# Reshaping a nanobody interface against a Fra a 1.06-like allergen

The target was a major strawberry allergen Fra a 1.06-like protein from Myrtales, and the binder was a 119-residue nanobody. Every structure and binding outcome here is an in silico prediction, not a measurement.

Target sequence: MGVTCFSQEFTTSVSPSRMFKALVLESHNLIPKIVPQGIKSIEFVEGDGGVGSIKQTNFPEGGHFKCLKHRIDAIDTMNFICKYTLIEGDIIFDKLEKVVYEVKFEASSTGGCVCKMTSEYI

Starting design: EVQLQESGGGLVQAGGSLRLSCAASGRTDSIIIMGWFRQAPGKEREFVAEIRFISGSTYYADSVKGRFTISRDNAKNTVYLQMNSLKPEDTAVYYCAAADEFIFLLLYWGQGTQVTVSS

Modelled complex:
């Protein structure tokens, strides 16, 4: 089983620090409110959001997925980087051991943010 | 945002074939899985088939194995469901679904296409 890596990016007019706060630091509070049709709740089943915490994403009923768990591996608040690992999923993934993600929020030349994500399927 | 558009449904006699298509548009770079579900009147929506973009693996419900084939056209972000040897119990609204994983795993659904298999 080989390692498969992907890179993706997205641009927005919102600053890197505000994007990092919304999507990383405050995601458990904000994301279920912003996209309730796609995510029912996000909660920490271990820790309070720092490194080593385990975050559980719960999906609305009637869909294919029930929940996922990610472990927070690293948080860099100076450079707006977060690394986290999918450690548990119950419905749709292949029999993979894990998926390791890194998200980075950088200043855009046009005044907003470039959001970059890499994923490594192991 | 991802939008899914199904096509290819219709009326067919038992033993016949249909091919469903689902085209994904919008921000599609982070789609990792696409698949099909179906819902017959009075029943819960059930899984039919999926294709995993990373591994290329395909999965099928037991009730359709050997009769249905899911495939993907990467150039168009389109998946197909080839349905052969159709039976009356395959009658349902067929929904395309996509799992999009950019920072968060989000599910997207199409509007559905009706498949009716007459005996």
């Amino acid at each position: 089983m080989g390692v498969t890596c992907f890179s993706q990016e997205f641009t927005t007019s919102v600053s890197p620090s505000r994007m990092f706060k919304a999507l990383v630091l405050e995601s458990h509070n904000l994301i279920p409110k912003i996209v309730p049709q796609g995510i029912k709740s996000i909660e920490f089943v271990e820790g309070d959001g720092g490194v080593g915490s385990i975050k559980q994403t719960n999906f609305p009923e009637g869909g294919h997925f029930k929940c996922l768990k990610h472990r927070i591996d690293a948080i860099d608040t100076m450079n707006f980087i977060c690394k986290y690992t999918l450690i548990e999923g119950d419905i749709i993934f292949d029999k993979l051991e894990k998926v390791v993600y890194e998200v980075k929020f950088e200043a855009s030349s046009t005044g907003g943010c470039v959001c970059k994500m890499t994923s490594e399927y192991i | 945002e991802v939008q899914l558009q199904e096509s290819g449904g219709g009326l067919v006699q038992a033993g016949g074939s249909l091919r469903l298509s689902c085209a994904a548009s919008g921000r599609t770079d982070s789609i990792i899985i696409m698949g099909w579900f179906r819902q017959a009147p009075g029943k819960e929506r059930e899984f039919v088939a999926e294709i995993r973009f990373i591994s290329g693996s395909t999965y099928y419900a037991d009730s359709v194995k050997g009769r249905f084939t899911i495939s993907r056209d990467n150039a168009k972000n389109t998946v197909y469901l080839q349905m052969n040897s159709l039976k009356p119990e395959d009658t349902a609204v067929y929904y395309c679904a996509a799992a999009d994983e950019f920072i968060f795993l989000l599910l997207y659904w199409g509007q559905g296409t009706q498949v009716t298999v007459s005996s």

Residues are numbered sequentially along each chain, without an antibody numbering scheme. The starting design sat mainly on CDR3, whose F102 to L107 lay against largely hydrophobic residues from the target's strands, helices and loops. Binder E101 hydrogen-bonded to target Y101 and Y121, CDR2 met target D94, and CDR1 reached target Q8.

Each design was made from, and compared with, the best one so far, called the reference. Substitutions are always in the binder.

## 1. S55T

S55, in CDR2, hydrogen-bonded to target D94. With S55T in place, the binder was predicted to bind about as well as before, and the reference stood. The pose shifted, leaving T55 only grazing target E97, while binder I33 gained contact with target F93. Loss and gain may have balanced.

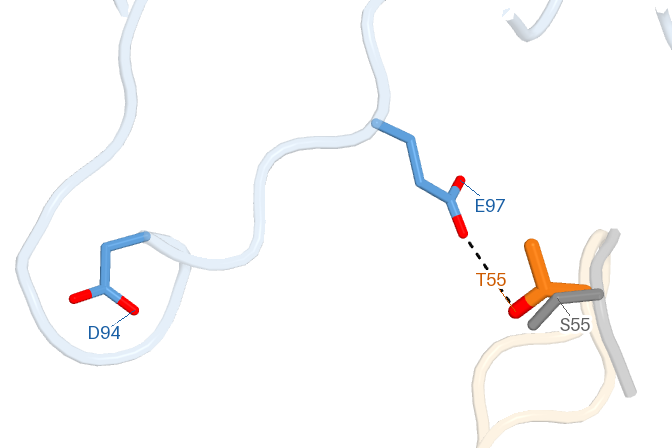
S55T beside target D94 and E97, with the old side chain gray, the new one orange and target residues blue. Dashes in these pictures mark polar contacts in a single prediction; the discussion ignores those that don't recur across predictions.

## 2. Y59N+I103W+L105F

CDR2's Y59 hydrogen-bonded to target D94. In CDR3, I103 nestled against target L23, V103, F105 and M117, and L105 against target F59, F65 and L68. This variant's predicted binding was weaker than that of the reference. No reliable pose emerged. Larger rings may have crowded the site, or the shorter asparagine may have missed target D94.

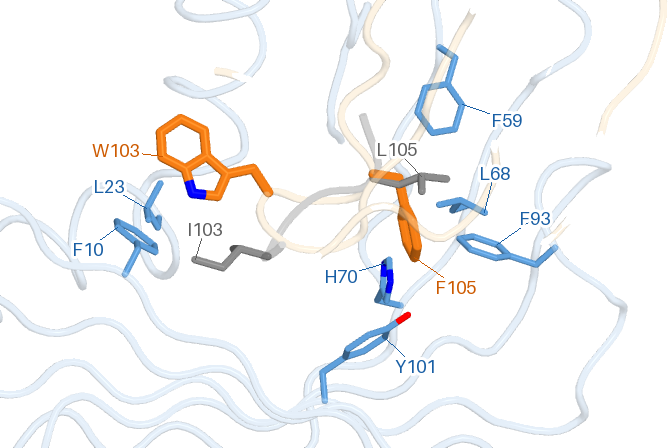
I103W+L105F among target F10, L23, F59, L68, H70, F93 and Y101.

## 3. S55T+L105P+L107D

S55 bonded to target D94, L105 touched target F59, F65 and L68, and CDR3's L107 rested on target F65. The predicted consequence was strengthened binding, and this design became the reference.

T55 kept the hydrogen bond and added contact with target L96. P105 retained leucine's partners, perhaps while stiffening the loop. D107 lay against target G63 and hydrogen-bonded to both the side chain and backbone of target H64, a natural role for a carboxylate. The three substitutions' contributions could not be separated here.

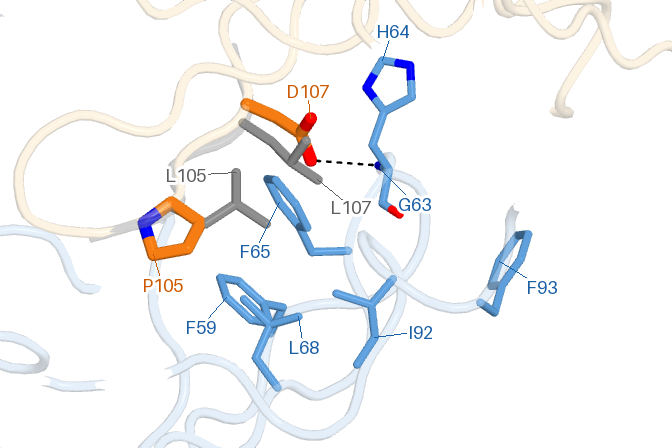
L105P+L107D near target F59, G63, H64, F65 and L68.

## 4. D107P

D107 held the target's G63–H64 loop through packing and hydrogen bonds. In the presence of D107P, modelled binding appeared greatly diminished, and no dependable pose was found. Proline cannot make aspartate's side-chain bonds and also restricts the backbone, so either effect could have been responsible.

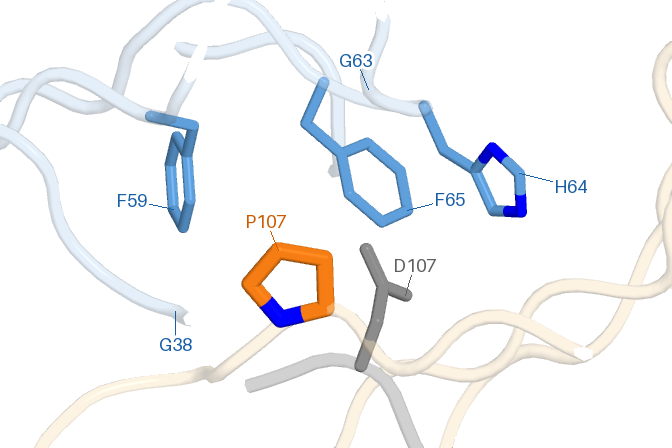
D107P beside target F59, G63, H64 and F65.

## 5. D100A

D100, in CDR3, only brushed target F65. With D100A, predicted binding moved upward, giving a new reference. Alanine touched just as little, but binder E101 and P105 gained contact with target H70, and binder D29 replaced I54 against target F6. Removing a charge beside the hydrophobic stretch may have let the loop settle differently.

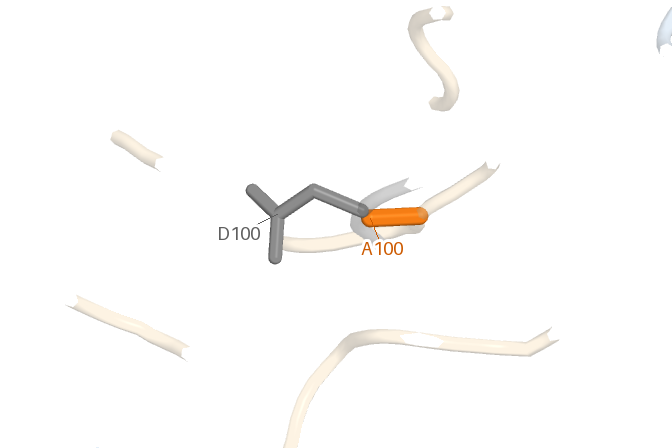
D100A, with no target residue close enough to draw.

## 6. A100L

A100 made only slight contact with target F65. With A100L in place, the binder was expected to bind far worse. Leucine found no stable partner, and binder E101 lost its contacts with target H70. Since alanine outperformed both aspartate and leucine, small size probably mattered more here than hydrophobicity.

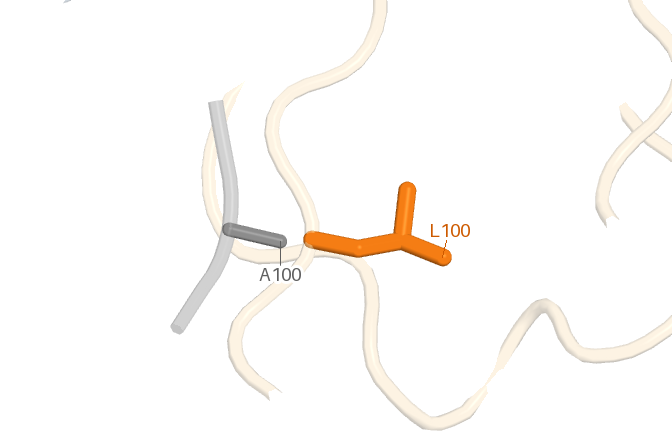
A100L, with no target residue near enough to show.

## 7. T58I

T58, in CDR2, had no lasting contact with the target. The T58I variant's computed binding was stronger than that of the reference, which it replaced. Isoleucine also stayed clear of the target, but its binder neighbors engaged: I54 with target F6, T55 with target L96, and S57 through a hydrogen bond to target D94. Although a few contacts were lost elsewhere, the substitution may have helped position CDR2.

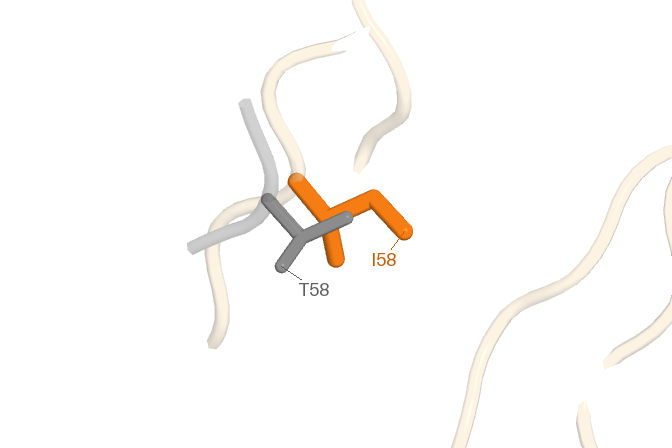
T58I, with no target residue within drawing range.

## 8. I103F+P105F+D107L

I103 fitted against target L23, V103 and F105, P105 against target F59, F65 and L68, and D107 bonded to target H64. The modelled consequence was severely weakened binding.

The pose shifted. Binder F103 reached more residues, including target F10, C115 and M117, binder F105 exchanged target F65 for H70, and binder L107 made only nonpolar contacts. Added bulk may have displaced CDR3, though losing the bonds to target H64 could also explain the result.

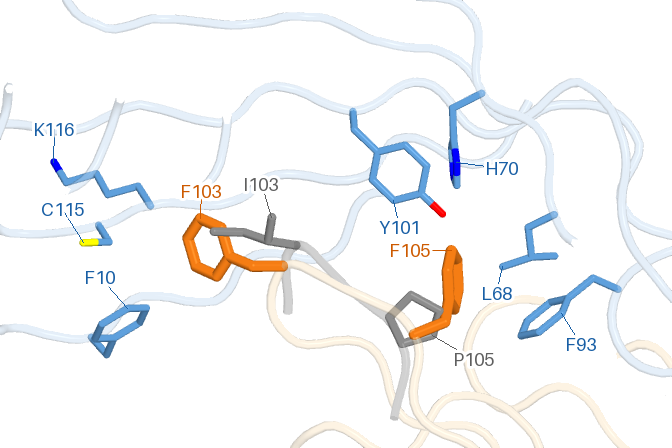
I103F+P105F among target F10, L68, H70, F93, Y101, C115 and K116.

## 9. I32T

I32, in CDR1, lightly touched target F65 and Y121. In the presence of I32T, predicted binding appeared sharply reduced. Threonine grazed target F6 and Y121, and binder R27 lost its hydrogen bond to the backbone of target E9. These small changes hardly explain so large a drop; isoleucine may have supported the binder's own loops.

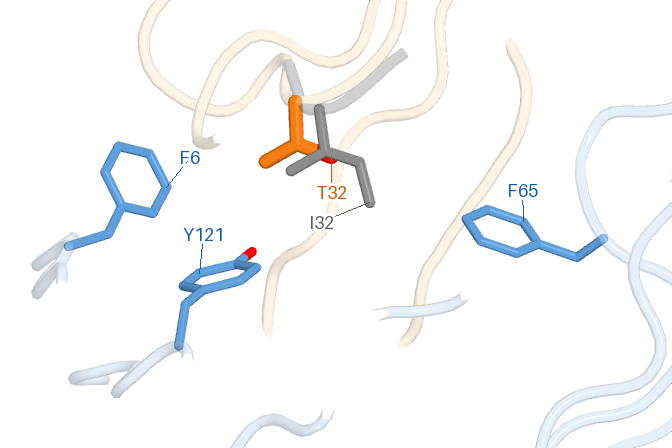
I32T near target F6, F65 and Y121.

## 10. S30H+I33Y+A98S

In CDR1, S30 skimmed target Q8 and I33 leaned on target H64, which CDR3's A98 also brushed. Together, these substitutions sent predicted binding downward. H30 hydrogen-bonded to target Q8, Y33 added target F65, and S98 changed little. However, binder S57 and Y59 lost their bonds to target D94, and T55 left target L96. The local gains apparently came at CDR2's expense.

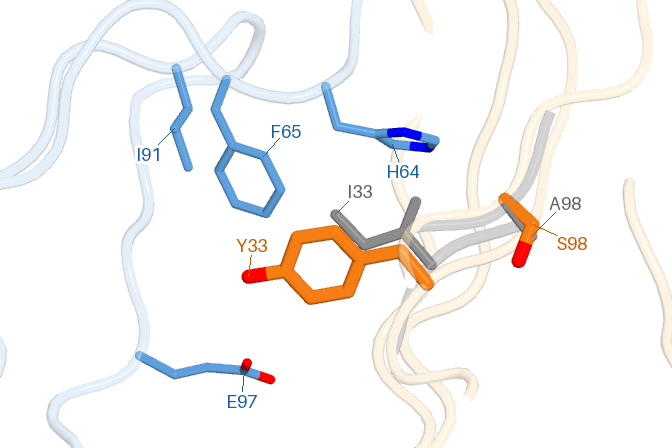
I33Y+A98S near target H64, F65, I91 and E97.

## 11. R52E

CDR2's R52 hydrogen-bonded to the backbone of target I91 and lay against I91 and D94. With R52E in place, the binder was predicted to bind much worse. Glutamate made no lasting contact, and binder S57 lost its bond to target D94. The substitution removed a hydrogen-bond donor and probably introduced repulsion near that aspartate.

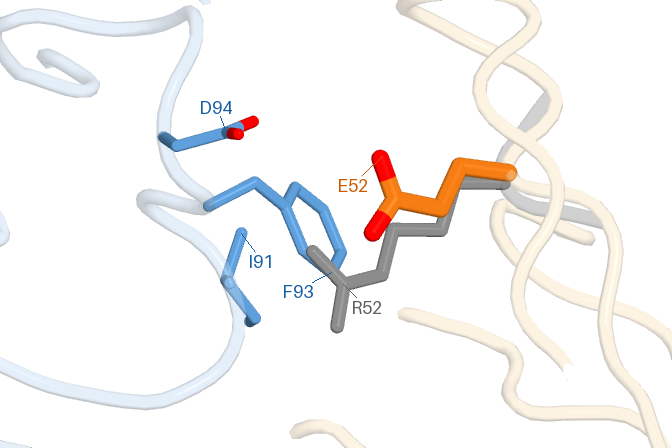
R52E beside target I91, F93 and D94.

## 12. D29K+T55Y+F104K

CDR1's D29 grazed target Q8, and T55 bonded to target D94 while touching K95 and L96. CDR3's F104 sat among target L23, S27, I31, I39 and I42. This variant's expected binding was far weaker than that of the reference.

K29 remained peripheral, and Y55 lost the hydrogen bond. K104 kept only target I39 and brought its positive charge near target K55. Lysine in this hydrophobic patch was a plausible cause, though it was not tested alone.

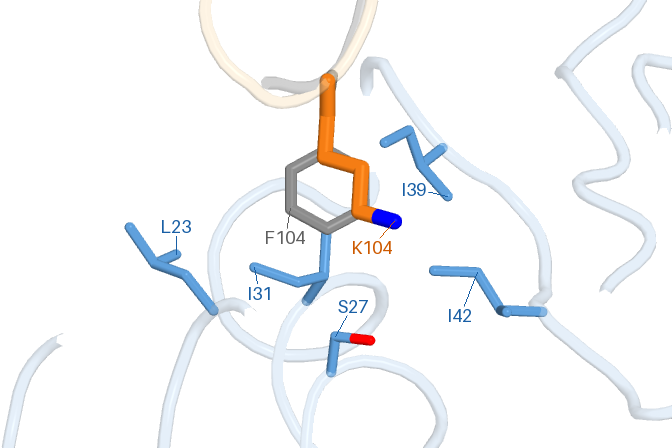
F104K among target L23, S27, I31, I39 and I42.

## 13. R52G

R52 still engaged target I91 and D94. The computed consequence of R52G was weakened binding. Glycine offered no contact, and binder S57 again lost target D94, although binder Y59 picked up the backbone of target I91. The milder penalty than with glutamate suggests that losing arginine was costly and adding negative charge costlier still.

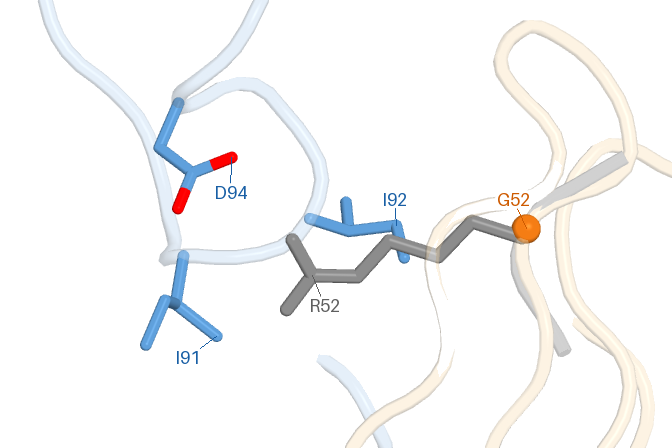
R52G beside target I91, I92 and D94.

## 14. T55S

T55 hydrogen-bonded to target D94 and rested against K95 and L96. In the presence of T55S, modelled binding appeared greatly diminished. Serine bonded to target E97 instead and lost the packing. Threonine's methyl group probably helped seat the hydroxyl. Because S55T was roughly neutral in design 1, its value seemed to depend on the surrounding substitutions.

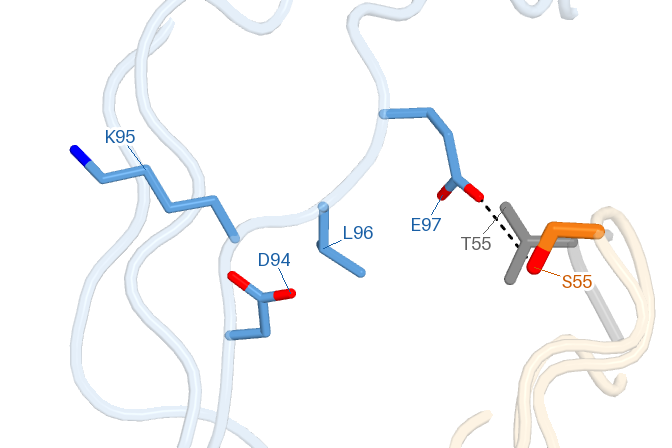
T55S beside target D94, K95, L96 and E97.

## 15. F102S

CDR3's F102 spread across target Q8, E9, F10, C115 and M117. With F102S, the predicted direction of binding was downward. Serine merely skimmed target Q8, F10 and M117, and binder R27 lost its bond to the backbone of target E9. A small polar side chain probably could not cover this strand surface as the ring had.

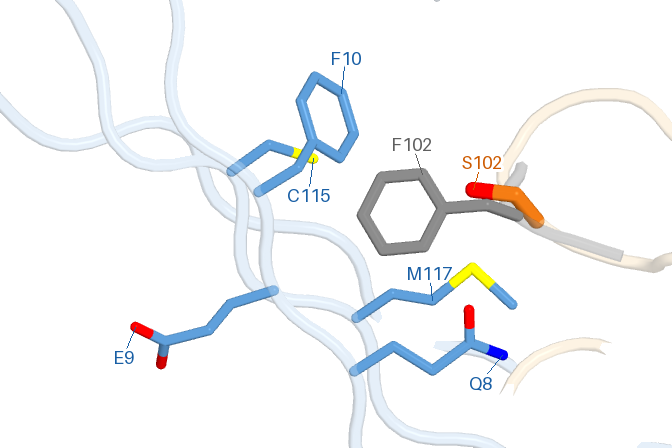
F102S near target Q8, E9, F10, C115 and M117.

## What the target favored

Design 7 was the best overall, carrying S55T+T58I+D100A+L105P+D107's parent substitution, L107D. Its modelled interface was confident, and it was predicted to bind far better than the starting design.

Final design: EVQLQESGGGLVQAGGSLRLSCAASGRTDSIIIMGWFRQAPGKEREFVAEIRFITGSIYYADSVKGRFTISRDNAKNTVYLQMNSLKPEDTAVYYCAAAAEFIFPLDYWGQGTQVTVSS

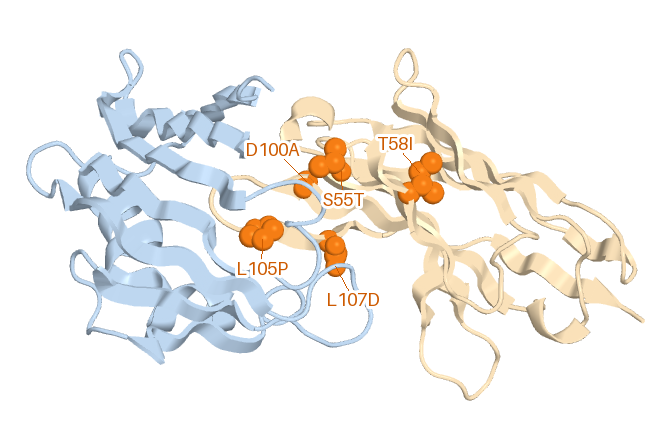
The final complex, with the target pale blue, the binder pale orange and side chains that differ from the start as orange spheres.

The predictions favored a hydrophobic CDR3 core: aromatic F102 on the target's strands, I103 against target L23, V103 and F105, F104 toward the helices, and compact P105 against target F59, F65 and L68. Polar contacts flanked it, with binder D107 bonding to target H64, R52 to the backbone of target I91, and T55, S57 and Y59 to target D94. Binder positions with little direct contact also mattered, favoring alanine at 100 and isoleucine at 32 and 58.

The predictions argued against acid or glycine at binder position 52, leucine at 100, serine at 102, proline at 107 and, in the final setting, serine at 55. Larger rings at 103 and 105 and lysine at 104 also looked unfavorable, though these were tested only in combinations.